# Mutating a nanobody against an archaeal chagasin domain

The surface covered by this nanobody consisted mainly of β-strands, where exposed aromatic side chains lay among charged ones. It belonged to a proteinase inhibitor I42 chagasin domain-containing protein from Euryarchaeota.

Target sequence: MEITINGFWTTKAGDVDPQQSITTPVSDFRFFYQIRHDSKSRQKVITKIFLDEKEISLVHEWLSNDGKETNFFEIESKYRKPGTHSLKFQIFEPVSAAVDAGPGKMIYETDVFNLIYTE

Starting nanobody: QVQLVESGGGSVQAGGSLRLSCAASGNTYRLYFMGWFRQGPGKEREGVASIFRIVDQPYYTDSVKGRFTISQDNAKNTIYLQMNSLKPEDTAMYFCAGSISRSVDPDDPDDWDYWGRGTQVTVSS

The two are predicted to dock like this:
């Protein structure tokens, strides 16, 4: 399975498609990403999201056979400091078919994306 | 608590159309998914259509693609199902469902948190 995440976006900055660098005020806490894939069947993957190398989100993702899925994550206020931050996404196969199965094999990792918070 | 109330069911002849509505009330700010399941006589409840409301992303099961359209009015916390080219096989009780999860299996009833009472759709040949 080919699978990618090409960036993230926020509607507060006027973006409607993935960006690899975003500048936005510290009040902006919700960001979107799109998983693009060529899965031939509906299946689950697990996305981990890292801010400044710290895991901030783990999301169970349902991949349809439409080739793209949009989801979101939120950044808690304690992490929203002015300056440049790094974002990275990792995608895993679940260890089993169970609804709440944990992450197994990593199948994709992004380059580092930039989040620049302003006052 | 979230409450879901369906409306718009009824009887039509094959080839006809119906429009279902489902209004959500209560603590709806985390209600990221809403959708429709149906259950025909002697059958398991199956997914029909759903929408990831925050990005307006629809899903359709294969048997309804091209015939049914899901939409929403977020100001009213309401989803709609426009059902065109109805077939006798579409006869079922239609249930509105909702989820506070950021991802659901659109065909697995156990992934969904809230359920309406259902509205009957009957399609005669």
């Amino acid at each position: 399975m080919e699978i990618t995440i090409n960036g993230f976006w926020t509607t507060k900055a006027g973006d409607v498609d993935p960006q690899q660098s975003i500048t936005t005020p510290v009040s902006d806490f919700r960001f979107f990403y799109q998983i693009r894939h060529d899965s031939k069947s509906r299946q689950k993957v697990i996305t981990k999201i890292f801010l400044d190398e710290k895991e901030i989100s783990l999301v169970h993702e349902w991949l349809s056979n439409d080739g793209k899925e949009t989801n979101f994550f939120e950044i808690e206020s304690k992490y929203r400091k002015p300056g440049t931050h790094s974002l990275k996404f990792q995608i895993f196969e679940p260890v089993s078919a169970a609804v709440d199965a944990g992450p197994g094999k990593m199948i994709y990792e992004t380059d580092v994306f930039n989040l620049i918070y302003t006052e | 608590q979230v409450q879901l109330v369906e409306s718009g069911g009824g009887s039509v002849q094959a080839g006809g159309s119906l429009r279902l509505s489902c209004a959500a009330s209560g603590n709806t700010y985390r209600l990221y998914f809403m959708g429709w399941f149906r259950q025909g006589p002697g059958k398991e409840r199956e997914g029909v259509a759903s929408i990831f409301r925050i990005v307006d992303q629809p899903y359709y099961t294969d048997s309804v693609k091209g015939r049914f359209t899901i939409s929403q009015d977020n100001a009213k916390n309401t989803i709609y199902l426009q059902m065109n080219s109805l077939k006798p096989e579409d006869t079922a009780m239609y249930f509105c469902a909702g989820s506070i999860s950021r991802s659901v299996d659109p065909d697995d009833p156990d992934d969904w948190d809230y359920w309406g009472r259902g509205t009957q759709v009957t399609v005669s040949s």

All structures were modelled, so every binding effect is a prediction rather than a measurement. Numbering runs sequentially along each chain, not by an antibody scheme. Mutations fell in the nanobody's binding loops, CDR1 to CDR3. Each mutant was built on the working design, the best so far, and its mutations were kept only where stated.

## S103E and D105R

In CDR3, Ser103 hydrogen-bonded to the backbone of target His60 and Trp62, while Asp105 formed a salt bridge with target Arg42 and touched Trp62. Predicted binding by the S103E/D105R mutant trailed far behind that of the starting design. No reliable complex emerged, perhaps because Arg105 faced a like charge and Glu103 crowded the target strand.

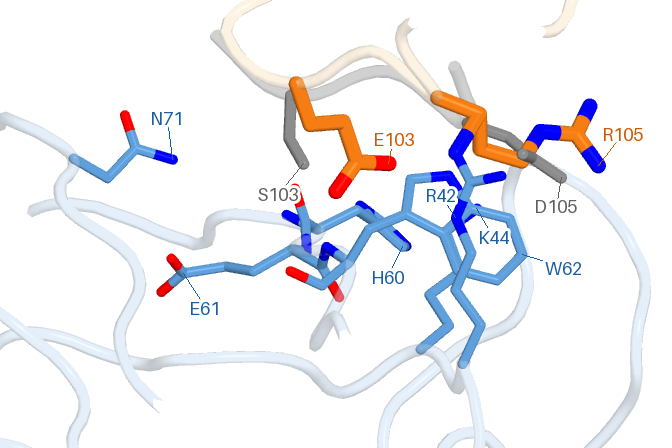
S103E and D105R near target Arg42, His60 and Trp62, with old side chains gray, new ones orange and target residues blue. Each close-up shows one of several predicted models, with close polar atoms joined by dashes; some don't hold up in repeat predictions, and the text doesn't count them.

## F52M and D107G

Phe52 in CDR2 rested on target Asn71 and Phe72, and Asp107 in CDR3 paired with target Arg42. When F52M and D107G were introduced, predicted binding was greatly weakened. The mutant could not be placed reliably, possibly because an aromatic contact and a salt bridge were removed together.

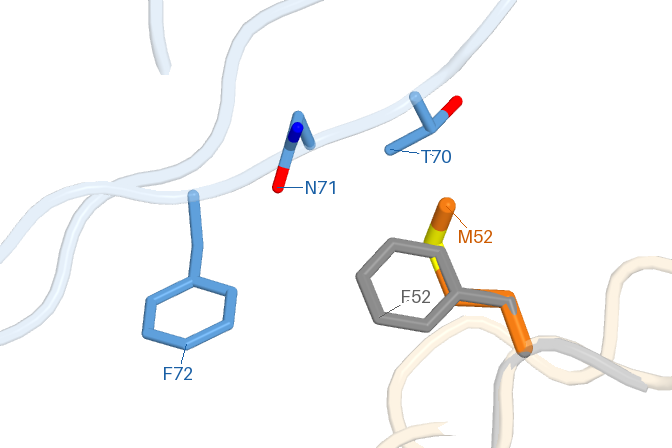
F52M overlaid on the earlier pose, beside target Thr70, Asn71 and Phe72.

## F52K and S103G

F52K replaced the ring lying against target Asn71 and Phe72, and S103G removed the hydroxyl that bonded to the target backbone. Swapping them in produced a stronger predicted binder, which became the working design. Lys52 formed a salt bridge with target Glu69 and a hydrogen bond to the Thr70 backbone, and binder Gln57 gained bonds to both. Gly103 only grazed target His60, so the new polar network seemed the likelier source of the gain, although neither mutation was tested alone.

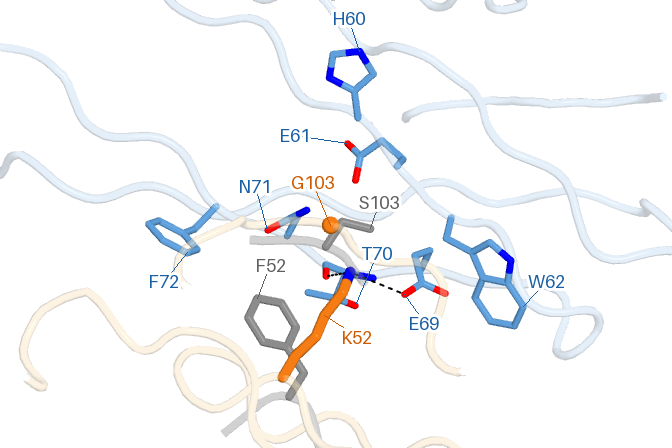
F52K and S103G with target His60, Glu69 and Thr70.

## Y32D and I54F

Tyr32 in CDR1 touched target Phe72, while Ile54 in CDR2 lay against target Arg30, Phe32 and Phe72. Introducing Y32D and I54F gave looser predicted binding. Asp32 scarcely reached Phe72, Phe54 kept only that partner, and binder Arg102 lost hydrogen bonds to target Ser57 and Asn71. Poorer packing over the aromatic patch may have been responsible.

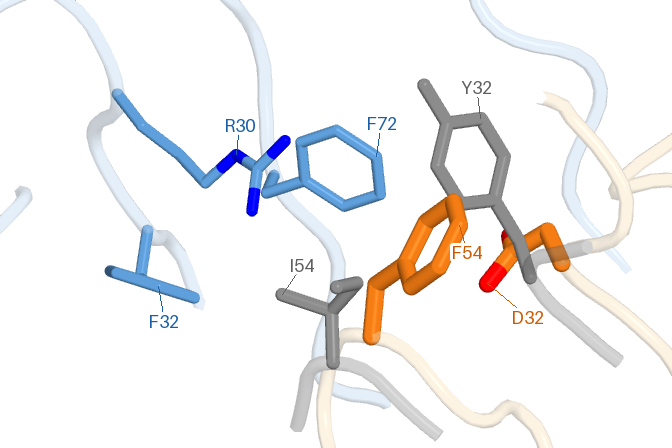
Y32D and I54F with target Arg30, Phe32 and Phe72.

## Q57Y and Y59F

In CDR2, Gln57 hydrogen-bonded to target Glu69 and Thr70, and Tyr59 contacted target Trp62. With Q57Y and Y59F, the nanobody was predicted to bind much less readily. Its position became uncertain, plausibly because a bulky ring could not reproduce the glutamine's hydrogen bonds.

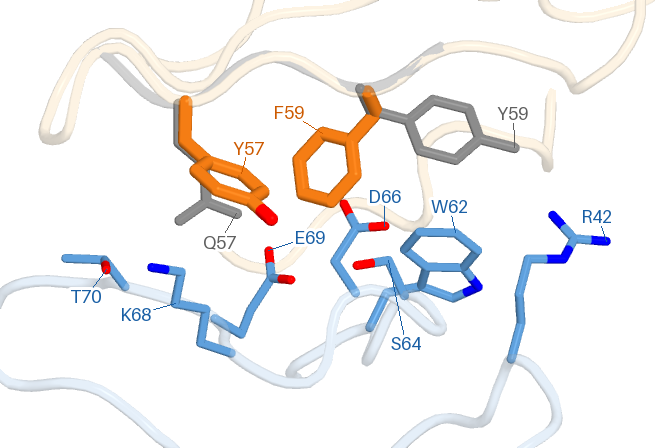
Q57Y and Y59F overlaid on the earlier pose, near target Trp62, Glu69 and Thr70.

## I54F and D107Y

Ile54 spanned target Arg30, Phe32 and Phe72, and Asp107 made a salt bridge with target Arg42. For the I54F/D107Y mutant, computed binding deteriorated. Phe54 again touched only Phe72, and Tyr107 lay against Arg42 without pairing charges. Target Glu69 also exchanged its hydrogen bond with binder Gln57 for one with Tyr59. The recurring loss of packing suggested that phenylalanine fitted position 54 poorly.

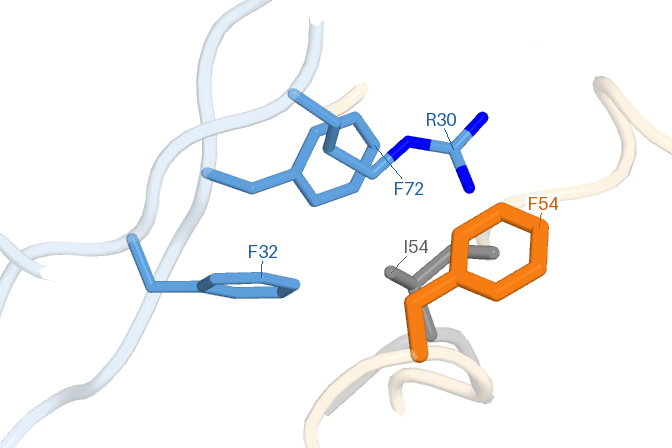
I54F with target Arg30, Phe32 and Phe72.

## K52A and G103T

Lys52 engaged target Glu69 and Thr70, whereas Gly103 merely brushed target His60. Modelled binding by the K52A/G103T mutant fell far short of the working design's. No dependable pose was found. Alanine could not supply the salt bridge, and threonine may have crowded the CDR3 contact.

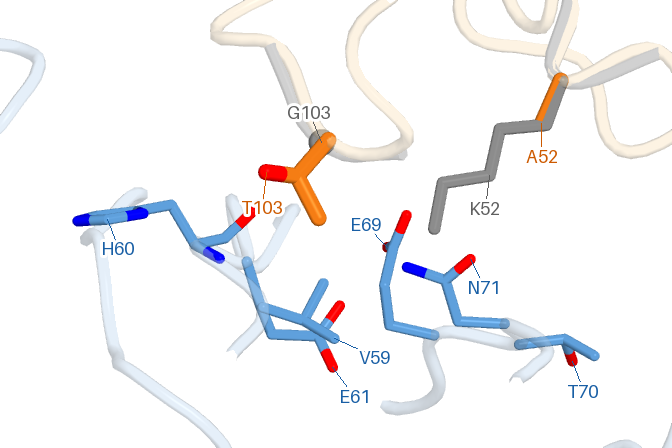
K52A and G103T overlaid on the earlier pose, near target His60, Glu69 and Thr70.

## K52L and D105I

K52L replaced the lysine paired with target Glu69, and D105I replaced an aspartate then resting on target Trp62. When both were introduced, predicted binding weakened sharply. The complex was unresolved, but hydrophobic side chains probably suited these charged surroundings poorly.

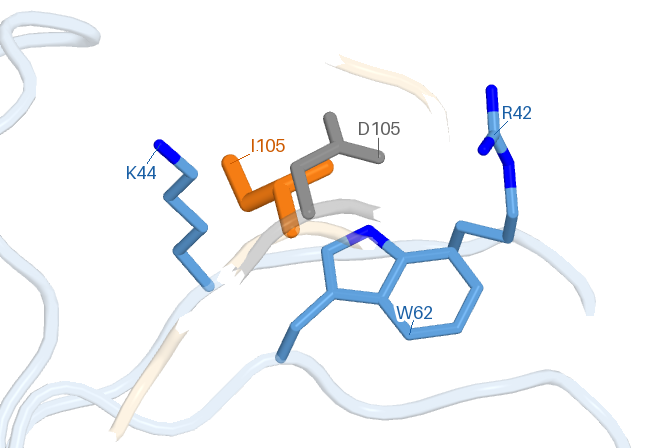
D105I overlaid on the earlier pose, near target Arg42, Lys44 and Trp62.

## Y32N and D111Y

Tyr32 contacted target Phe72, and Asp111 in CDR3 formed a salt bridge with target Lys44. Swapping in Y32N and D111Y left a weaker predicted binder. Asn32 still reached Phe72, while Tyr111 met target Val99, a contact that may not have repaid the lost charge pair.

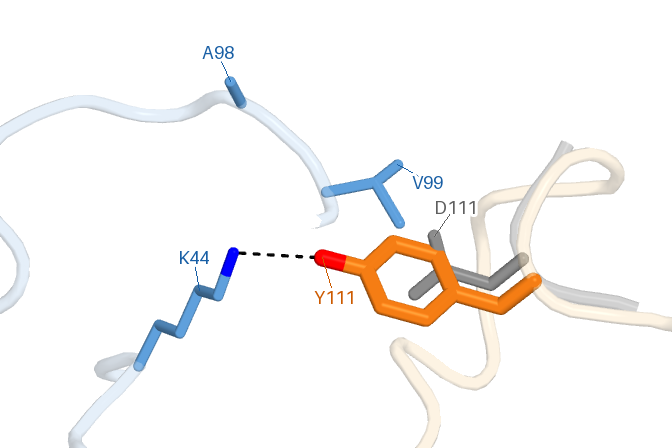
D111Y with target Lys44, Ala98 and Val99.

## S101R and D107L

Ser101 in CDR3 had no consistent partner, and Asp107 both touched and paired with target Arg42. Introducing S101R and D107L gave tighter predicted binding, and this mutant became the working design. Arg101 reached target Val99, and Leu107 lay against Arg42. Binder Val55, Gln57 and Tyr59 gained contacts with target Phe72, Lys68 and Ser64, respectively, although Gln57 and Arg102 also lost hydrogen bonds. Broader packing apparently outweighed the lost salt bridge, but the two mutations' shares were not separated.

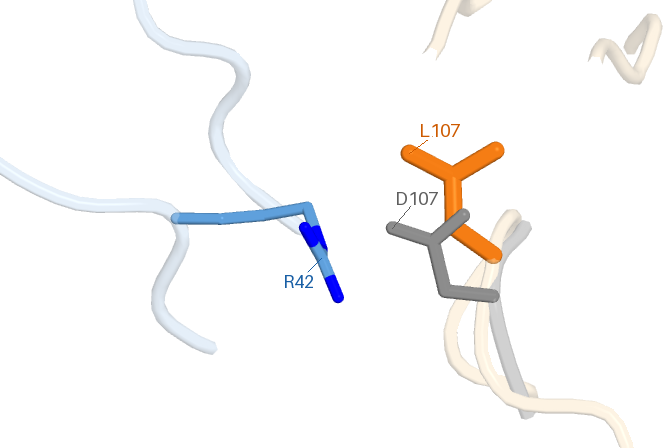
D107L beside target Arg42.

## Y59S and D111E

Tyr59 now touched target Ser64 and hydrogen-bonded to Glu69, while Asp111 lay against target Val99. Carrying Y59S and D111E, the nanobody was expected to bind less readily. Ser59 made no lasting contact, Glu111 only skimmed target Trp62 and Val99, and binder Gln57 lost its bond to the target Lys68 backbone. Serine was probably too short to stand in for tyrosine.

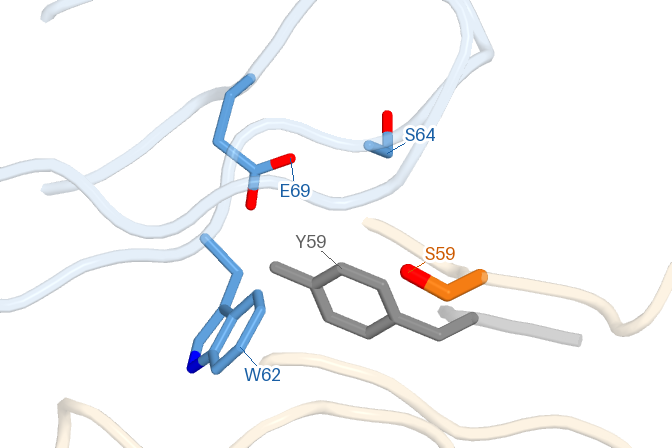
Y59S with target Trp62, Ser64 and Glu69.

## V55S and V104Y

Val55 in CDR2 nestled among target Phe32, Thr70, Asn71 and Phe72, and the backbone of Val104 in CDR3 bonded to target Trp62. For the V55S/V104Y mutant, predicted binding deteriorated severely. Ser55 kept only Thr70, hydrogen-bonding to its backbone, and Tyr104 touched target Val99 but lost the Trp62 bond. Both loops thus appeared to lose an anchor.

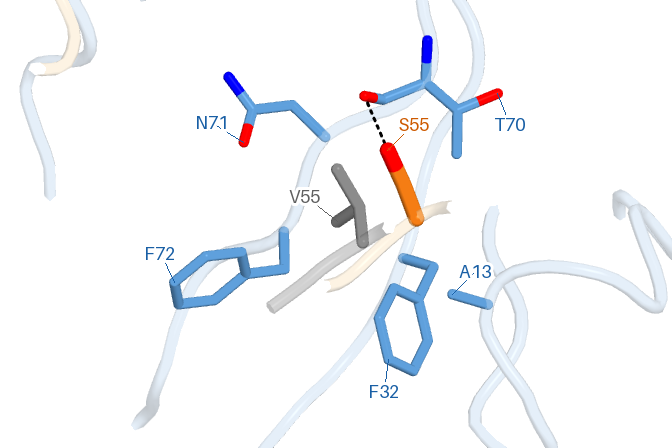
V55S with target Phe32, Thr70, Asn71 and Phe72.

## Y32V and L107Y

Tyr32 rested on target Phe72, and Leu107 on target Arg42. Computed binding by the Y32V/L107Y mutant lagged far behind the working design's. Both contacts survived, and Tyr107 added target Trp62, so local packing did not explain the result. Hydrogen bonds lost elsewhere, from binder Arg102 to target Asn71 and binder Val104 to target Trp62, hinted at a displaced CDR3.

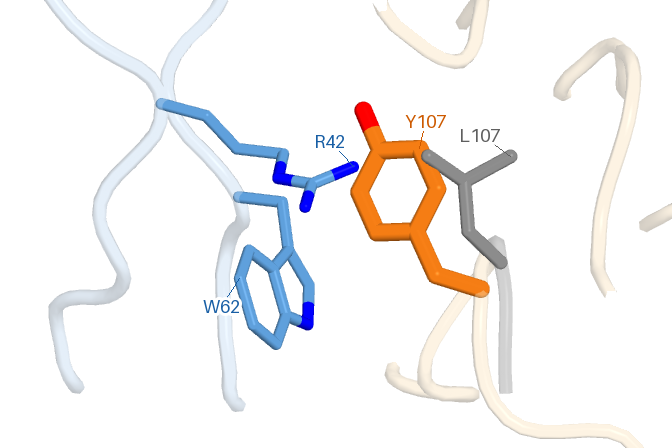
L107Y near target Arg42 and Trp62, with the old binder overlaid on the new pose.

## V104L and D105S

Val104 made a backbone hydrogen bond to target Trp62, while Asp105 touched that residue and paired with target Arg42. When V104L and D105S were introduced, modelled binding was much weaker. Both new residues made only glancing contacts, and CDR2 contacts thinned too, suggesting that this CDR3 segment steadied the wider interface.

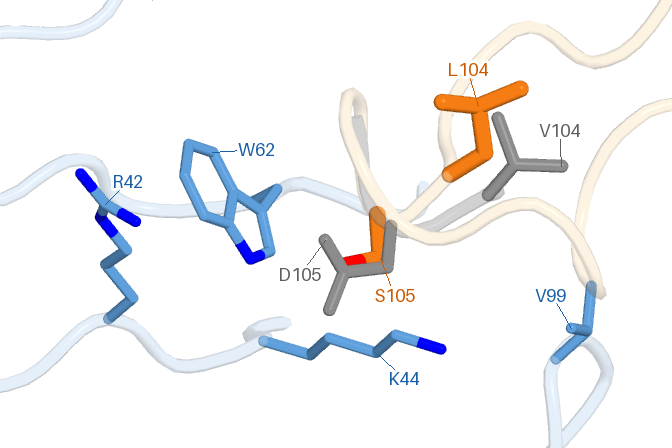
V104L and D105S with target Arg42, Lys44 and Trp62.

## G103T and D105Y

The Gly103 backbone now bonded to target Trp62, close to the bridge between binder Asp105 and target Arg42. Swapping in G103T and D105Y yielded a weaker predicted binder. Thr103 touched target His60 and Val99, and Tyr105 lay on Trp62. Those contacts probably failed to offset the missing hydrogen bond and salt bridge, or binder Leu107's separation from Arg42.

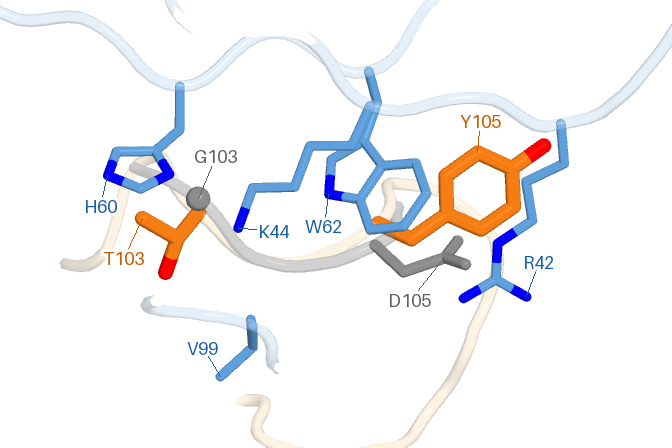
G103T and D105Y with target Arg42, His60, Trp62 and Val99.

## Y32D and I54V

Tyr32 touched target Phe72, and Ile54 touched target Arg30 and Phe72. Introducing Y32D and I54V left predicted binding about steady, and the working design was retained. Asp32 hardly reached Phe72, but Val54 preserved both of isoleucine's partners. This suggested that Tyr32 was dispensable and that the earlier Y32D/I54F loss owed more to phenylalanine, although the backgrounds differed.

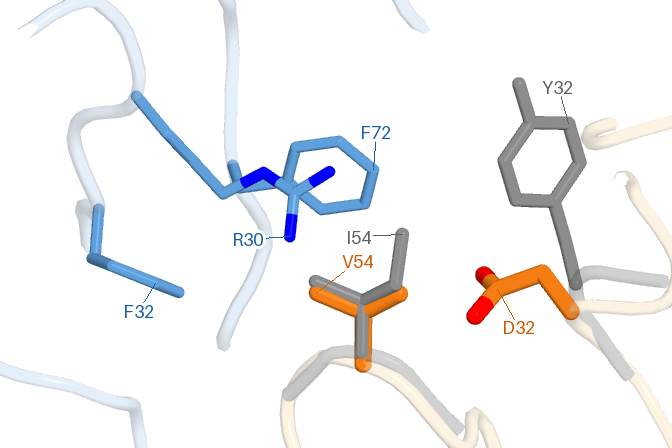
Y32D and I54V with target Arg30, Phe32 and Phe72.

## R101T and D105N

Arg101 lay on target Val99, and Asp105 engaged target Arg42 and Trp62. For the R101T/D105N mutant, expected binding declined steeply. No trustworthy pose remained. Asparagine has aspartate's shape without its charge, so losing the salt bridge was one plausible cause, and threonine's shorter reach was another.

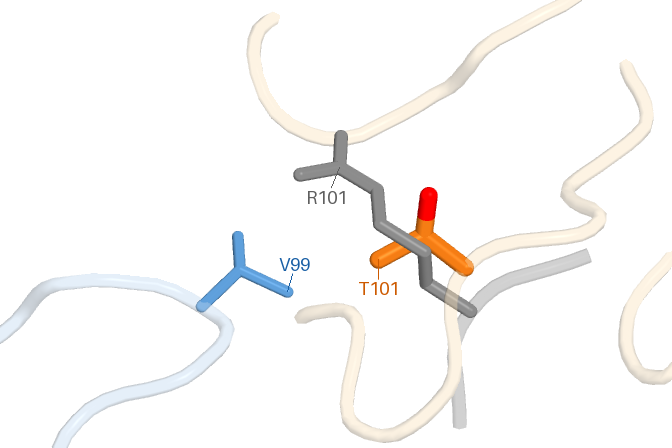
R101T overlaid on the earlier pose, beside target Val99.

## K52H and G103L

Lys52 bonded to target Glu69 and Thr70, and the Gly103 backbone to target Trp62. Predicted binding by the K52H/G103L mutant fell far below the working design's. The pose was again uncertain. Histidine, shorter and mostly neutral, probably could not replace lysine, and leucine may have obstructed CDR3's close approach.

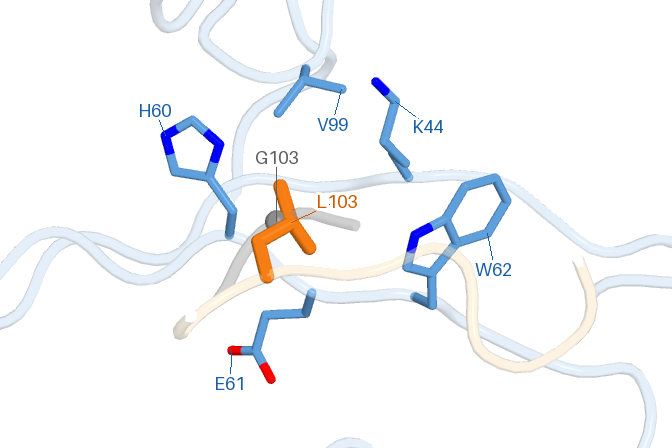
G103L with target His60, Glu61 and Trp62.

## The resulting design

The best design overall carried F52K, S101R, S103G and D107L. Its predicted binding far surpassed that of the starting nanobody, and its interface was modelled with moderate confidence.

Final sequence: QVQLVESGGGSVQAGGSLRLSCAASGNTYRLYFMGWFRQGPGKEREGVASIKRIVDQPYYTDSVKGRFTISQDNAKNTIYLQMNSLKPEDTAMYFCAGSIRRGVDPLDPDDWDYWGRGTQVTVSS

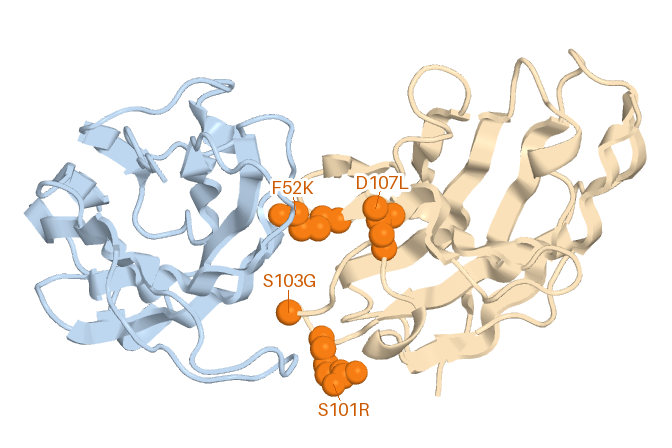
The whole final complex, with the target pale blue, the binder pale orange and side chains that differ from the start as orange spheres.

## What the predictions favored

Because mutations came in pairs, preferences at single positions remained inferences. In CDR2, the predictions favored a long, positive Lys52 with hydrogen-bonding Gln57 and Tyr59 around target Glu69. Next to these, compact branched side chains, isoleucine or valine at 54 and valine at 55, suited the patch around target Phe72.

In CDR3, they favored a small residue at 103 and valine at 104, with backbone bonds to target Trp62, and a negative Asp105 facing target Arg42. Arg101 on target Val99 and Leu107 on Arg42 extended the packing, while Arg102, never mutated, contacted target Val59, Asn71 and Phe72.

The predictions disfavored mutants that removed the charge of Lys52 or Asp105, enlarged position 103 beyond serine, put serine at 55 or 59, or placed aromatic rings at binder positions 54, 57, 104, 107 or 111.